The target is a DUF302 domain-containing protein from bacteria.

Target sequence: MNAEVFLAETQKSIPRFIKDLGKAMAMQGFMIHNEDRMEMVHHFGHHGVDLADGFDLHMVQVCAPKKSAQSLMKNLERAVLLPRYIVVFSKDGKTQVRMLQISDALVAQLVDDAEFPAQHVAVCESLVLAIKEAL

Starting binder sequence: VSDDDREREALELLYLTAEFRLFEADEEEEEADREIDELRREAGDGDEDVDRLARGLERYFRNVRRAIDRFLDKLDGLLR

Backbone model:
């Protein structure tokens, strides 16, 4: 399977999970970049889309700024997969966590780069560990 | 849910994240434009170093958007 979604859930509120995620990410050298813009209600509302009450989709943007800049200097085609996104929302009274996991083979199909596919997978594995720490 | 259904959902999420990345690039460019405007106010219109920086940033964001568009085109072929 070339693409799948990492699935997790927690009893923590979304704000508490994101706070703990930020701490776990920092231990790995990552930071949450879009803390003021991660709530998708603002993006869809800005475009005039009506949303159901309680819509709470968060797109958490995670990056390692120095490493990301160095990576982009090598190949700008990598830009679409930098930064990474962790999806967070409420369902059935629990906080849901989702993250894309795409194979190195699929990354190689989408980005013309010899080194990036393995690096992308390694970053995803580090992010899975950080998510698990924050649950 | 079958493996094909799960992979399809993952590819659709990938498409959404690439579109969101495109939106983020537009926001980053708008911020860079505001920073250039501030530098011009401080240095005066026509400053060669500020103009060179502005052209470099314009080229960078154009190339980023082009890379994202290529990615979306490839991914759309996988979805359809």
């Amino acid at each position: 399977m070339n693409a799948e979604v990492f699935l997790a859930e927690t009893q923590k509120s979304i704000p508490r999970f994101i706070k703990d995620l930020g701490k776990a990410m920092a231990m790995q050298g990552f930071m949450i970049h879009n803390e003021d813009r991660m709530e998708m209600v603002h993006h869809f509302g800005h475009h005039g889309v009506d949303l159901a009450d309680g819509f709470d989709l968060h797109m958490v943007q995670v990056c390692a700024p120095k490493k990301s800049a160095q990576s982009l200097m090598k190949n700008l085609e990598r830009a679409v997969l930098l930064p990474r996104y962790i999806v967070v929302f409420s369902k059935d009274g629990k906080t849901q966590v989702r993250m894309l996991q795409i194979s190195d083979a699929l990354v190689a199909q989408l980005v013309d780069d010899a080194e990036f596919p393995a690096q992308h997978v390694a970053v995803c594995e580090s992010l899975v560990l950080a998510i698990k720490e924050a649950l | 849910v079958s493996d094909d259904d799960r992979e399809r959902e993952a590819l659709e999420l990938l498409y959404l994240t690439a579109e969101f990345r495109l939106f983020e690039a537009d926001e980053e460019e708008e911020e860079a434009d505001r920073e250039i405007d501030e530098l011009r106010r401080e240095a005066g219109d026509g400053d060669e170093d500020v103009d060179r920086l502005a052209r470099g940033l314009e080229r960078y964001f154009r190339n980023v958007r082009r890379a994202i568009d290529r990615f979306l085109d490839k991914l759309d072929g996988l979805l359809r």

All structures and changes in binding described here are computed predictions, and none has been measured at the bench.

## Design 1: Thr17Asn

With Thr17Asn, in the binder's first helix, the design is much less likely to bind, by the model. Thr17 rests against Tyr85 on a strand of the target, whereas the variant cannot be placed reliably on the target at all. Asparagine lacks threonine's methyl group, and its polar amide is probably a poorer partner for the aromatic ring.

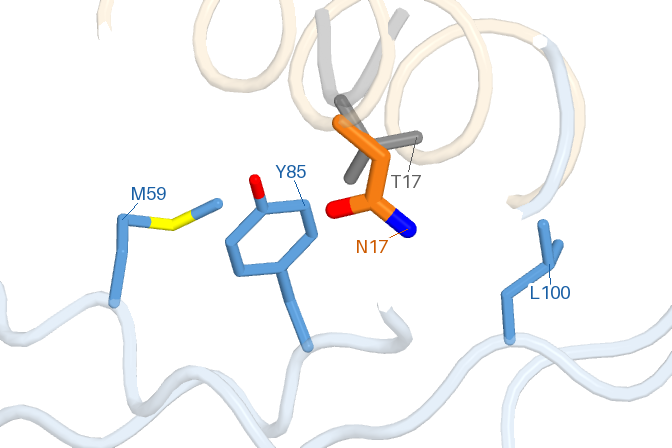
Thr17Asn, with the old side chain in gray, the new one in orange and target residues Met59, Tyr85 and Leu100 in blue. Each close-up shows one of several predicted models, with close polar atoms joined by dashes; some don't hold up in repeat predictions, and the text doesn't count them.

## Design 2: Leu14Phe

Leu14Phe, about a turn earlier in the same helix, makes binding far less likely in the model. Leu14 lies against the target's Leu100, and with phenylalanine no dependable complex is predicted. Both side chains are hydrophobic, so the difficulty may be one of shape, with a rigid ring too bulky for the space.

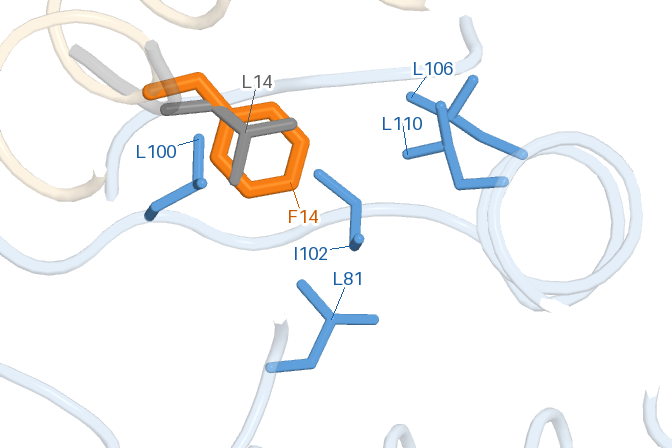
Leu14Phe with target residues Leu81, Leu100, Ile102, Leu106 and Leu110.

## Design 3: Leu11Ile

The model rates Leu11Ile as much less likely to bind. The first-helix leucine contacts the target's Ala3, and its replacement leaves the binder's position uncertain. Isoleucine is the same size but branches next to the backbone, which may suit the helix less well, although the contacts do not explain so large an effect.

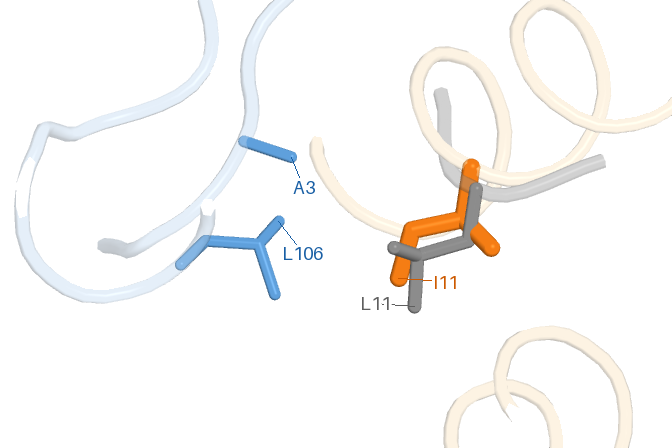
Leu11Ile beside the target's Ala3 and Leu106.

## Design 4: Arg21Ser

Arg21Ser lowers the predicted likelihood of binding. From the first helix, Arg21 leans on the target's Val80 and hydrogen-bonds to the backbone of Leu82 in the following loop. The serine variant has no well-defined placement, plausibly because so short a side chain cannot span that distance.

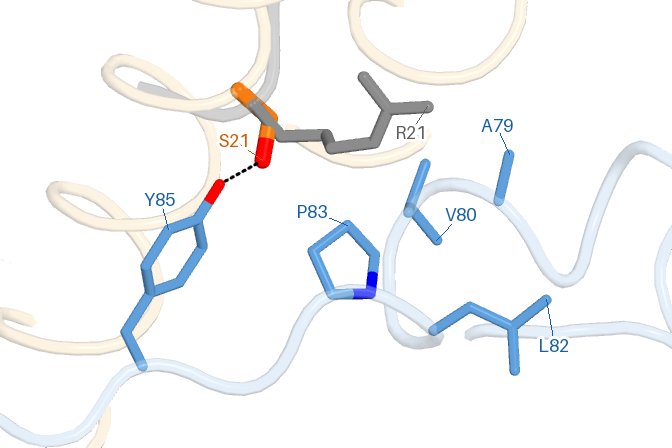
Arg21Ser with target residues Ala79, Val80, Leu82, Pro83 and Tyr85.

## Design 5: Glu28Asp

With Glu28Asp, the binder is more likely to bind, by the model. Glu28, further along the first helix, has no consistent partner, but Asp28 forms a salt bridge with Arg37 in a target loop. The shorter side chain may hold the same charge in a better position. Although binder Phe20 loses contact with target His43, and binder Lys74 with target Leu110, this becomes the best design so far and Asp28 is carried forward.

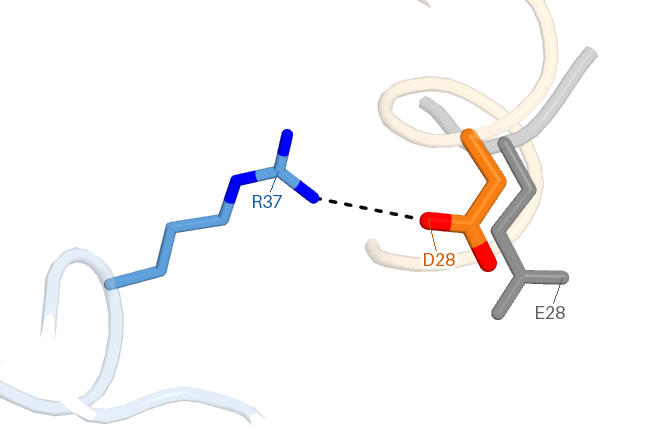
Glu28Asp and the target's Arg37.

## Design 6: Glu24Val

Adding Glu24Val raises the modelled likelihood of binding. The replacement gives up a salt bridge to the target's Arg37, and the valine only grazes the target's Tyr85. Elsewhere on the first helix, Glu7 and Leu11 gain contact with the target's Ala3, including a hydrogen bond from Glu7 to its backbone.

With Asp28 a turn away, the charge at position 24 may be dispensable, and removing it may let the helix settle better. The best design so far now carries both Glu28Asp and Glu24Val.

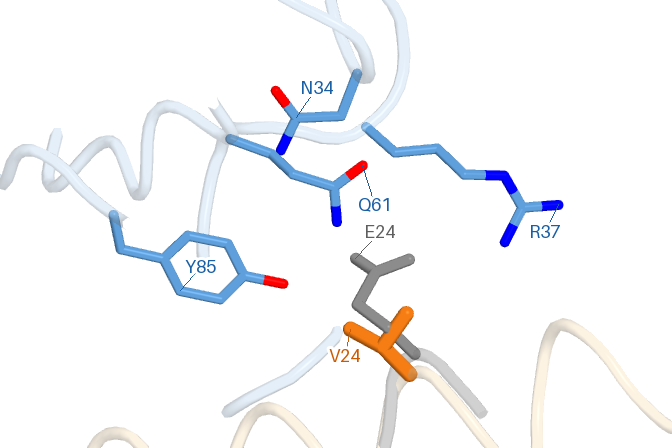
Glu24Val with target residues Asn34, Arg37, Gln61 and Tyr85.

## Design 7: Glu7Trp

Glu7Trp is less likely to bind than the best design so far, according to the model. Near the start of the first helix, Glu7 lies along the target's Met1, Asn2 and Ala3 and hydrogen-bonds to the backbone of the latter two. Tryptophan keeps contact with Met1 and Ala3 and reaches the target's Leu106, but those hydrogen bonds disappear. The added nonpolar contact apparently does not make up for a carboxylate that can accept bonds from backbone NH groups.

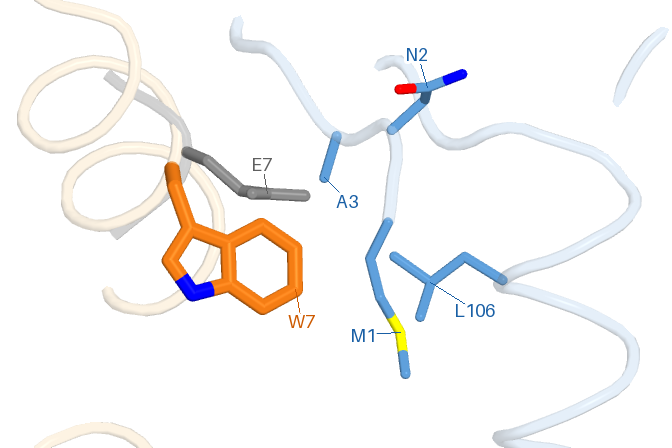
Glu7Trp with the target's Met1, Asn2, Ala3 and Leu106.

## Design 8: Glu7Thr

For Glu7Thr, the predicted chance of binding falls steeply. Threonine only brushes the target's Met1 and Ala3, and the binder's Leu11 and Leu14 lose their contacts with the target's Ala3 and Ile102. It seems too short to reproduce either glutamate's hydrogen bonds or the packing that may partly compensate in the tryptophan variant.

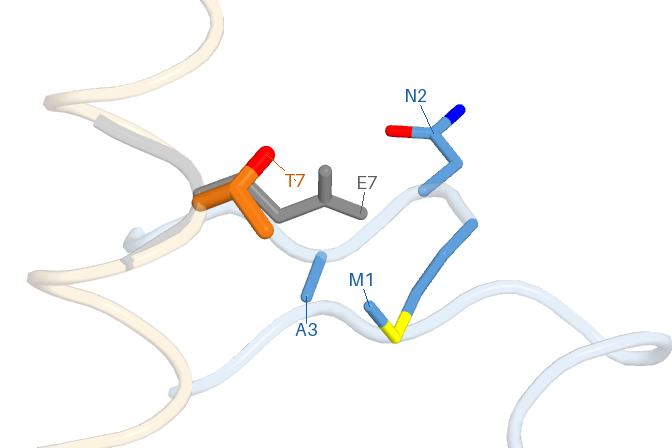
Glu7Thr beside target residues Met1, Asn2 and Ala3.

## Design 9: Phe71Gln

Phe71Gln, in the binder's second helix, leaves the design far less likely to bind in the model. Phe71 sits on a hydrophobic patch formed by the target's Val80, Leu81 and Leu110, and the glutamine variant yields no trustworthy complex. An amide would be costly to bury there, with no hydrogen-bond partner among those side chains.

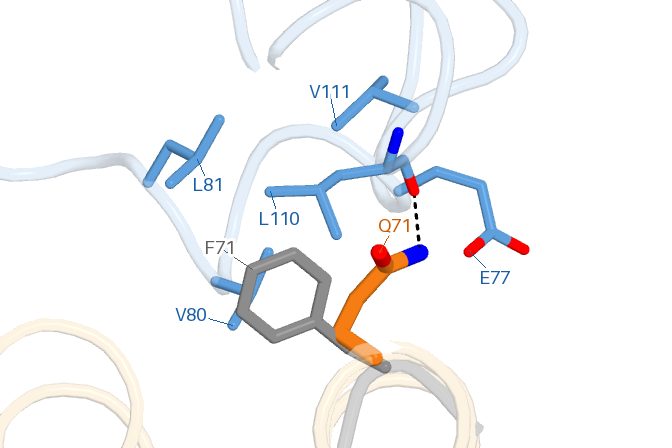
Phe71Gln with target residues Glu77, Val80, Leu81, Leu110 and Val111.

## Design 10: Leu78Phe

By the model, Leu78Phe makes binding much less likely. Near the end of the second helix, Leu78 only skims the target's Leu106, Gln109 and Leu110. Phenylalanine instead meets the target's Met1, while the binder's Glu7 loses its hydrogen bonds to the backbone of Asn2 and Ala3. The larger ring may disturb the target's N-terminus, trading those bonds for a less useful contact.

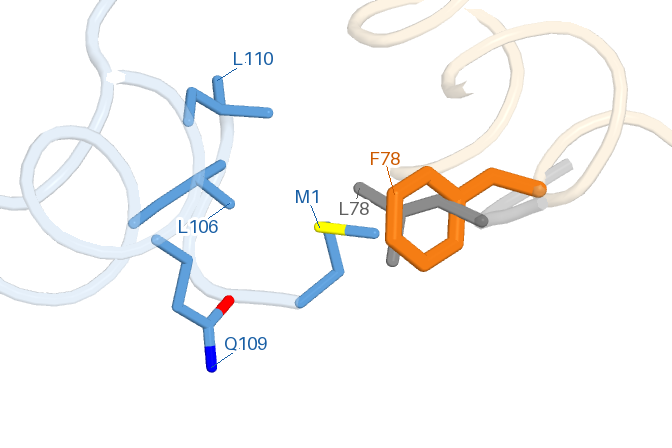
Leu78Phe with the target's Met1, Leu106, Gln109 and Leu110.

## Design 11: Lys74Met

The Lys74Met design is predicted to be much less likely to bind. In the best design so far, this second-helix lysine both lies against the target's Leu110 and hydrogen-bonds to its backbone. Methionine preserves the packing but has no amino group to donate the bond, and the backbone bonds made by binder Glu7 also vanish. Lysine's polar tip therefore appears to matter even beside a hydrophobic residue.

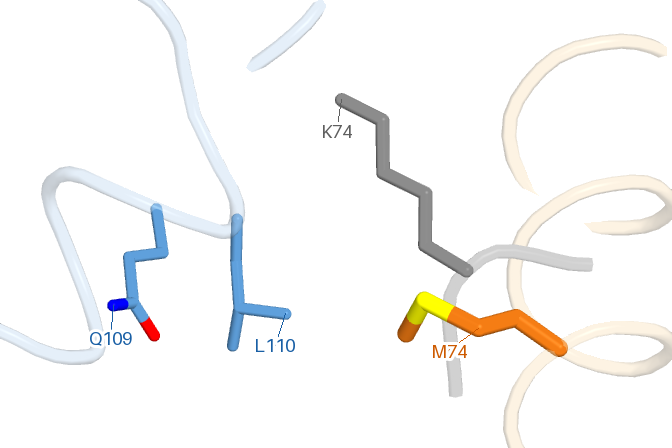
Lys74Met beside the target's Gln109 and Leu110.

## Design 12: Arg21Gln

Arg21Gln sharply reduces the likelihood of binding in the model. In the best design so far, Arg21 hydrogen-bonds to the backbone of the target's Val80, Leu81 and Pro83 and also rests on Tyr85. With glutamine, as with serine, the model finds no convincing arrangement. Both can form hydrogen bonds, but probably neither matches arginine's reach or its ability to serve several backbone carbonyls at once.

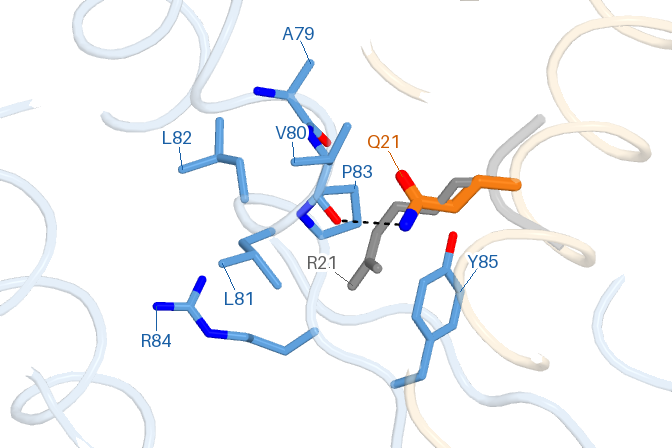
Arg21Gln with the target's residues from Ala79 to Tyr85.

## Design 13: Ala67Val

Ala67Val gives a design that the model considers less likely to bind. Ala67, in the second helix, makes only glancing contact with the target's Glu77 and Val80. Valine presses against Glu77, while the distant binder residue Glu7 loses its backbone hydrogen bonds. The extra bulk may shift the binder, and nonpolar contact with an acidic residue probably offers little in return.

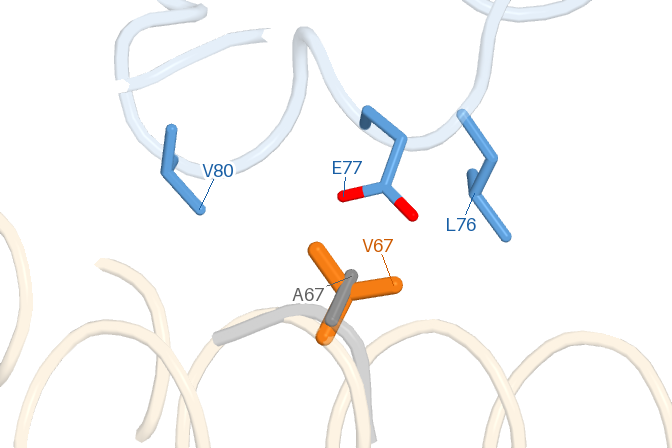
Ala67Val with target residues Leu76, Glu77 and Val80.

## Design 14: Glu7Lys

Binding is predicted to be far less likely with Glu7Lys. The lysine makes only slight contact with the target's Met1, and the hydrogen bonds to Asn2 and Ala3 are gone. Length alone does not seem sufficient here: lysine's positively charged tip donates hydrogen bonds and cannot take over an acceptor's role.

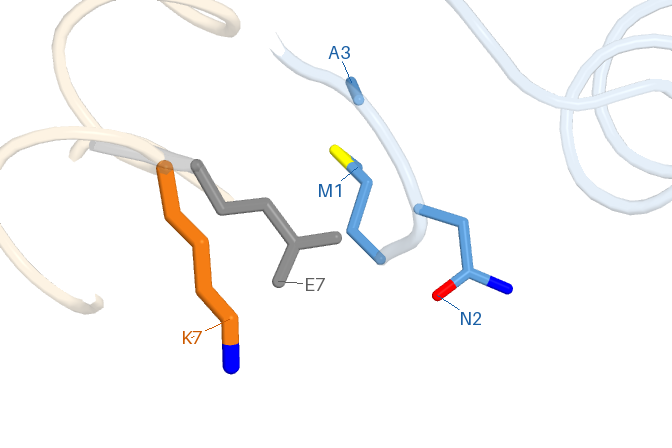
Glu7Lys with the target's Met1, Asn2 and Ala3.

## Design 15: Glu7Ser

Glu7Ser is much less likely to bind, by the model. Serine scarcely reaches the target's Ala3, and the binder's Leu11 and Leu14 lose the same contacts as with threonine. Taken together, the replacements at position 7 suggest that it needs both glutamate's length and its hydrogen-bond-accepting end.

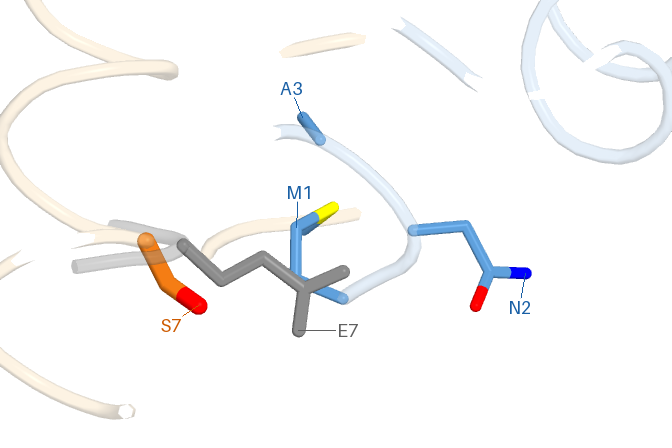
Glu7Ser next to target residues Met1, Asn2 and Ala3.

## Design 16: Phe71Leu

With Phe71Leu, the modelled chance of binding declines. Leucine still contacts the target's Val80 and Leu110 but no longer reaches Leu81, and binder Glu7 loses its backbone hydrogen bonds. The penalty is smaller than for glutamine, which suggests that hydrophobic character supplies part of what this patch needs and the larger ring completes the fit.

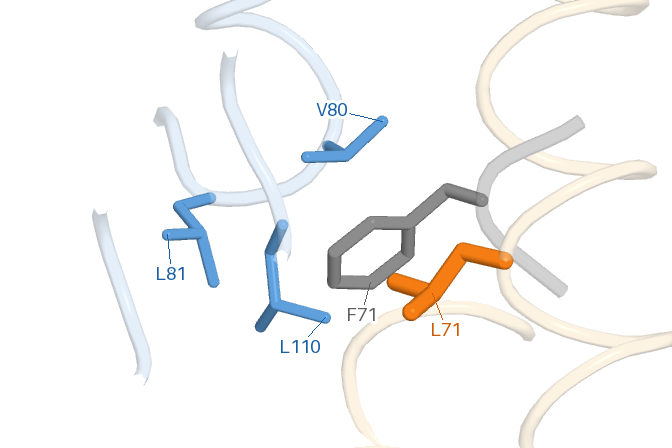
Phe71Leu with the target's Val80, Leu81 and Leu110.

## Design 17: Phe20Asn

The model finds Phe20Asn much less likely to bind. Phe20, in the first helix, nestles among the target's helical Met40 and His43 and its strand residues Met59 and Tyr85. Asparagine loses His43 but retains the others and adds a hydrogen bond to Tyr85. That bond apparently cannot replace the broad nonpolar face of a ring among methionines and aromatic side chains.

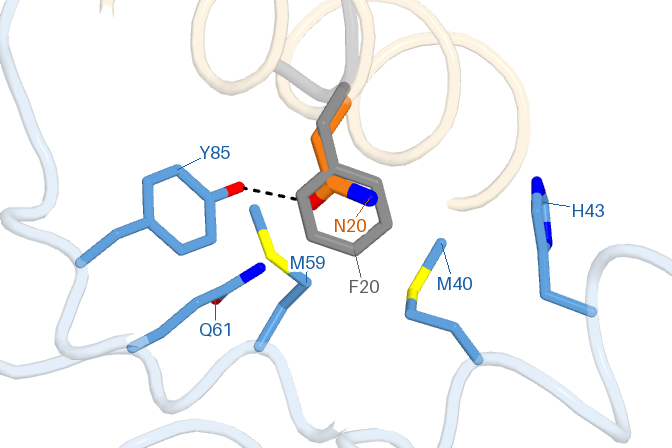
Phe20Asn with target residues Met40, His43, Met59, Gln61 and Tyr85.

## Design 18: Phe20Met

Phe20Met brings a large drop in the predicted likelihood of binding. Methionine contacts the target's Met40 and Tyr85 but misses His43 and Met59. Since both a polar and a flexible hydrophobic replacement fare poorly, this site probably depends on the size and flat shape of the aromatic ring.

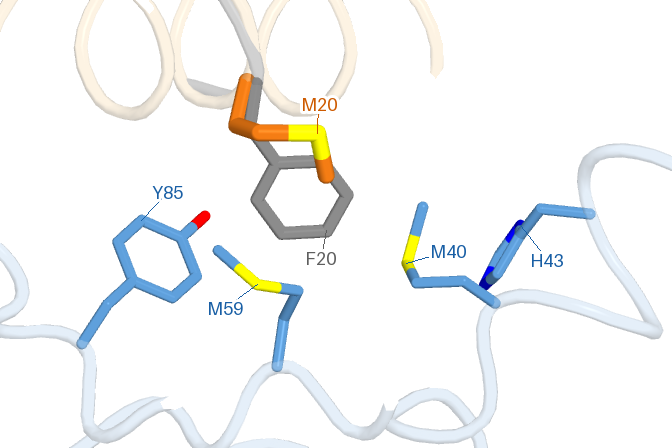
Phe20Met among the target's Met40, His43, Met59 and Tyr85.

## Design 19: Leu13Met

Leu13Met makes the design more likely to bind, by the model. Leu13, in the first helix, contacts Val5 and Leu100 on the target's strands. Methionine keeps both and extends to Val87, Arg98 and Met99, while binder Arg21 gains packing and a backbone hydrogen bond with the target's Leu82. The longer, unbranched side chain seems to follow the strand surface better, and the replacement is kept.

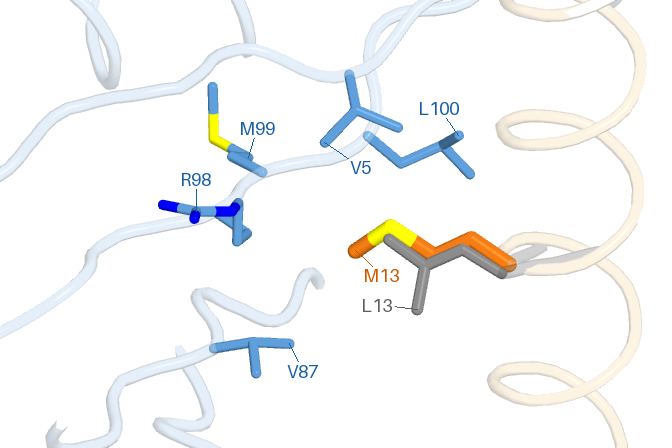
Leu13Met with target residues Val5, Val87, Arg98, Met99 and Leu100.

## What the predictions favor

The best design overall is Leu13Met/Glu24Val/Glu28Asp. It is much more likely to bind than the starting design, by the model, and its interface is predicted with confidence.

Final binder sequence: VSDDDREREALEMLYLTAEFRLFVADEDEEEADREIDELRREAGDGDEDVDRLARGLERYFRNVRRAIDRFLDKLDGLLR

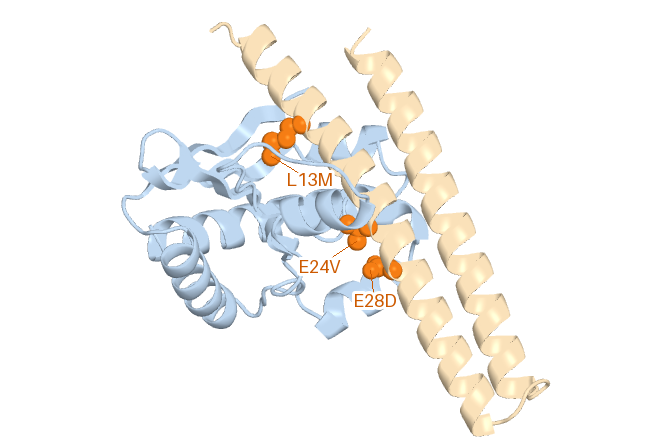
The final complex, with the target in pale blue, the binder in pale orange and the side chains that differ from the start as orange spheres.

The predictions favor closely fitted hydrophobic side chains on both binder helices. On the first, Met13, Leu14 and Thr17 cover the target's strands around Leu100 and Tyr85, Leu11 meets Ala3, and aromatic Phe20 fills the site between Met40, His43, Met59 and Tyr85. On the second, Phe71 covers the target's Val80, Leu81 and Leu110.

They also favor long polar side chains that reach the target's backbone: Glu7 at Asn2, Arg21 from Val80 to Pro83, and Lys74 at Leu110. Near the target's Arg37, the preferred combination is valine at binder position 24 and aspartate at 28. In the final complex, however, the salt bridge to Arg37 comes from binder Glu27, so the benefit of Asp28 may be indirect.

The replacements to avoid, on these predictions, are those that remove the backbone hydrogen bonds, give up the rings at binder positions 20 and 71, put an amide at 17 or isoleucine at 11, or add bulk at 14, 67 or 78. A new contact is no gain in itself when it comes at the expense of these established ones.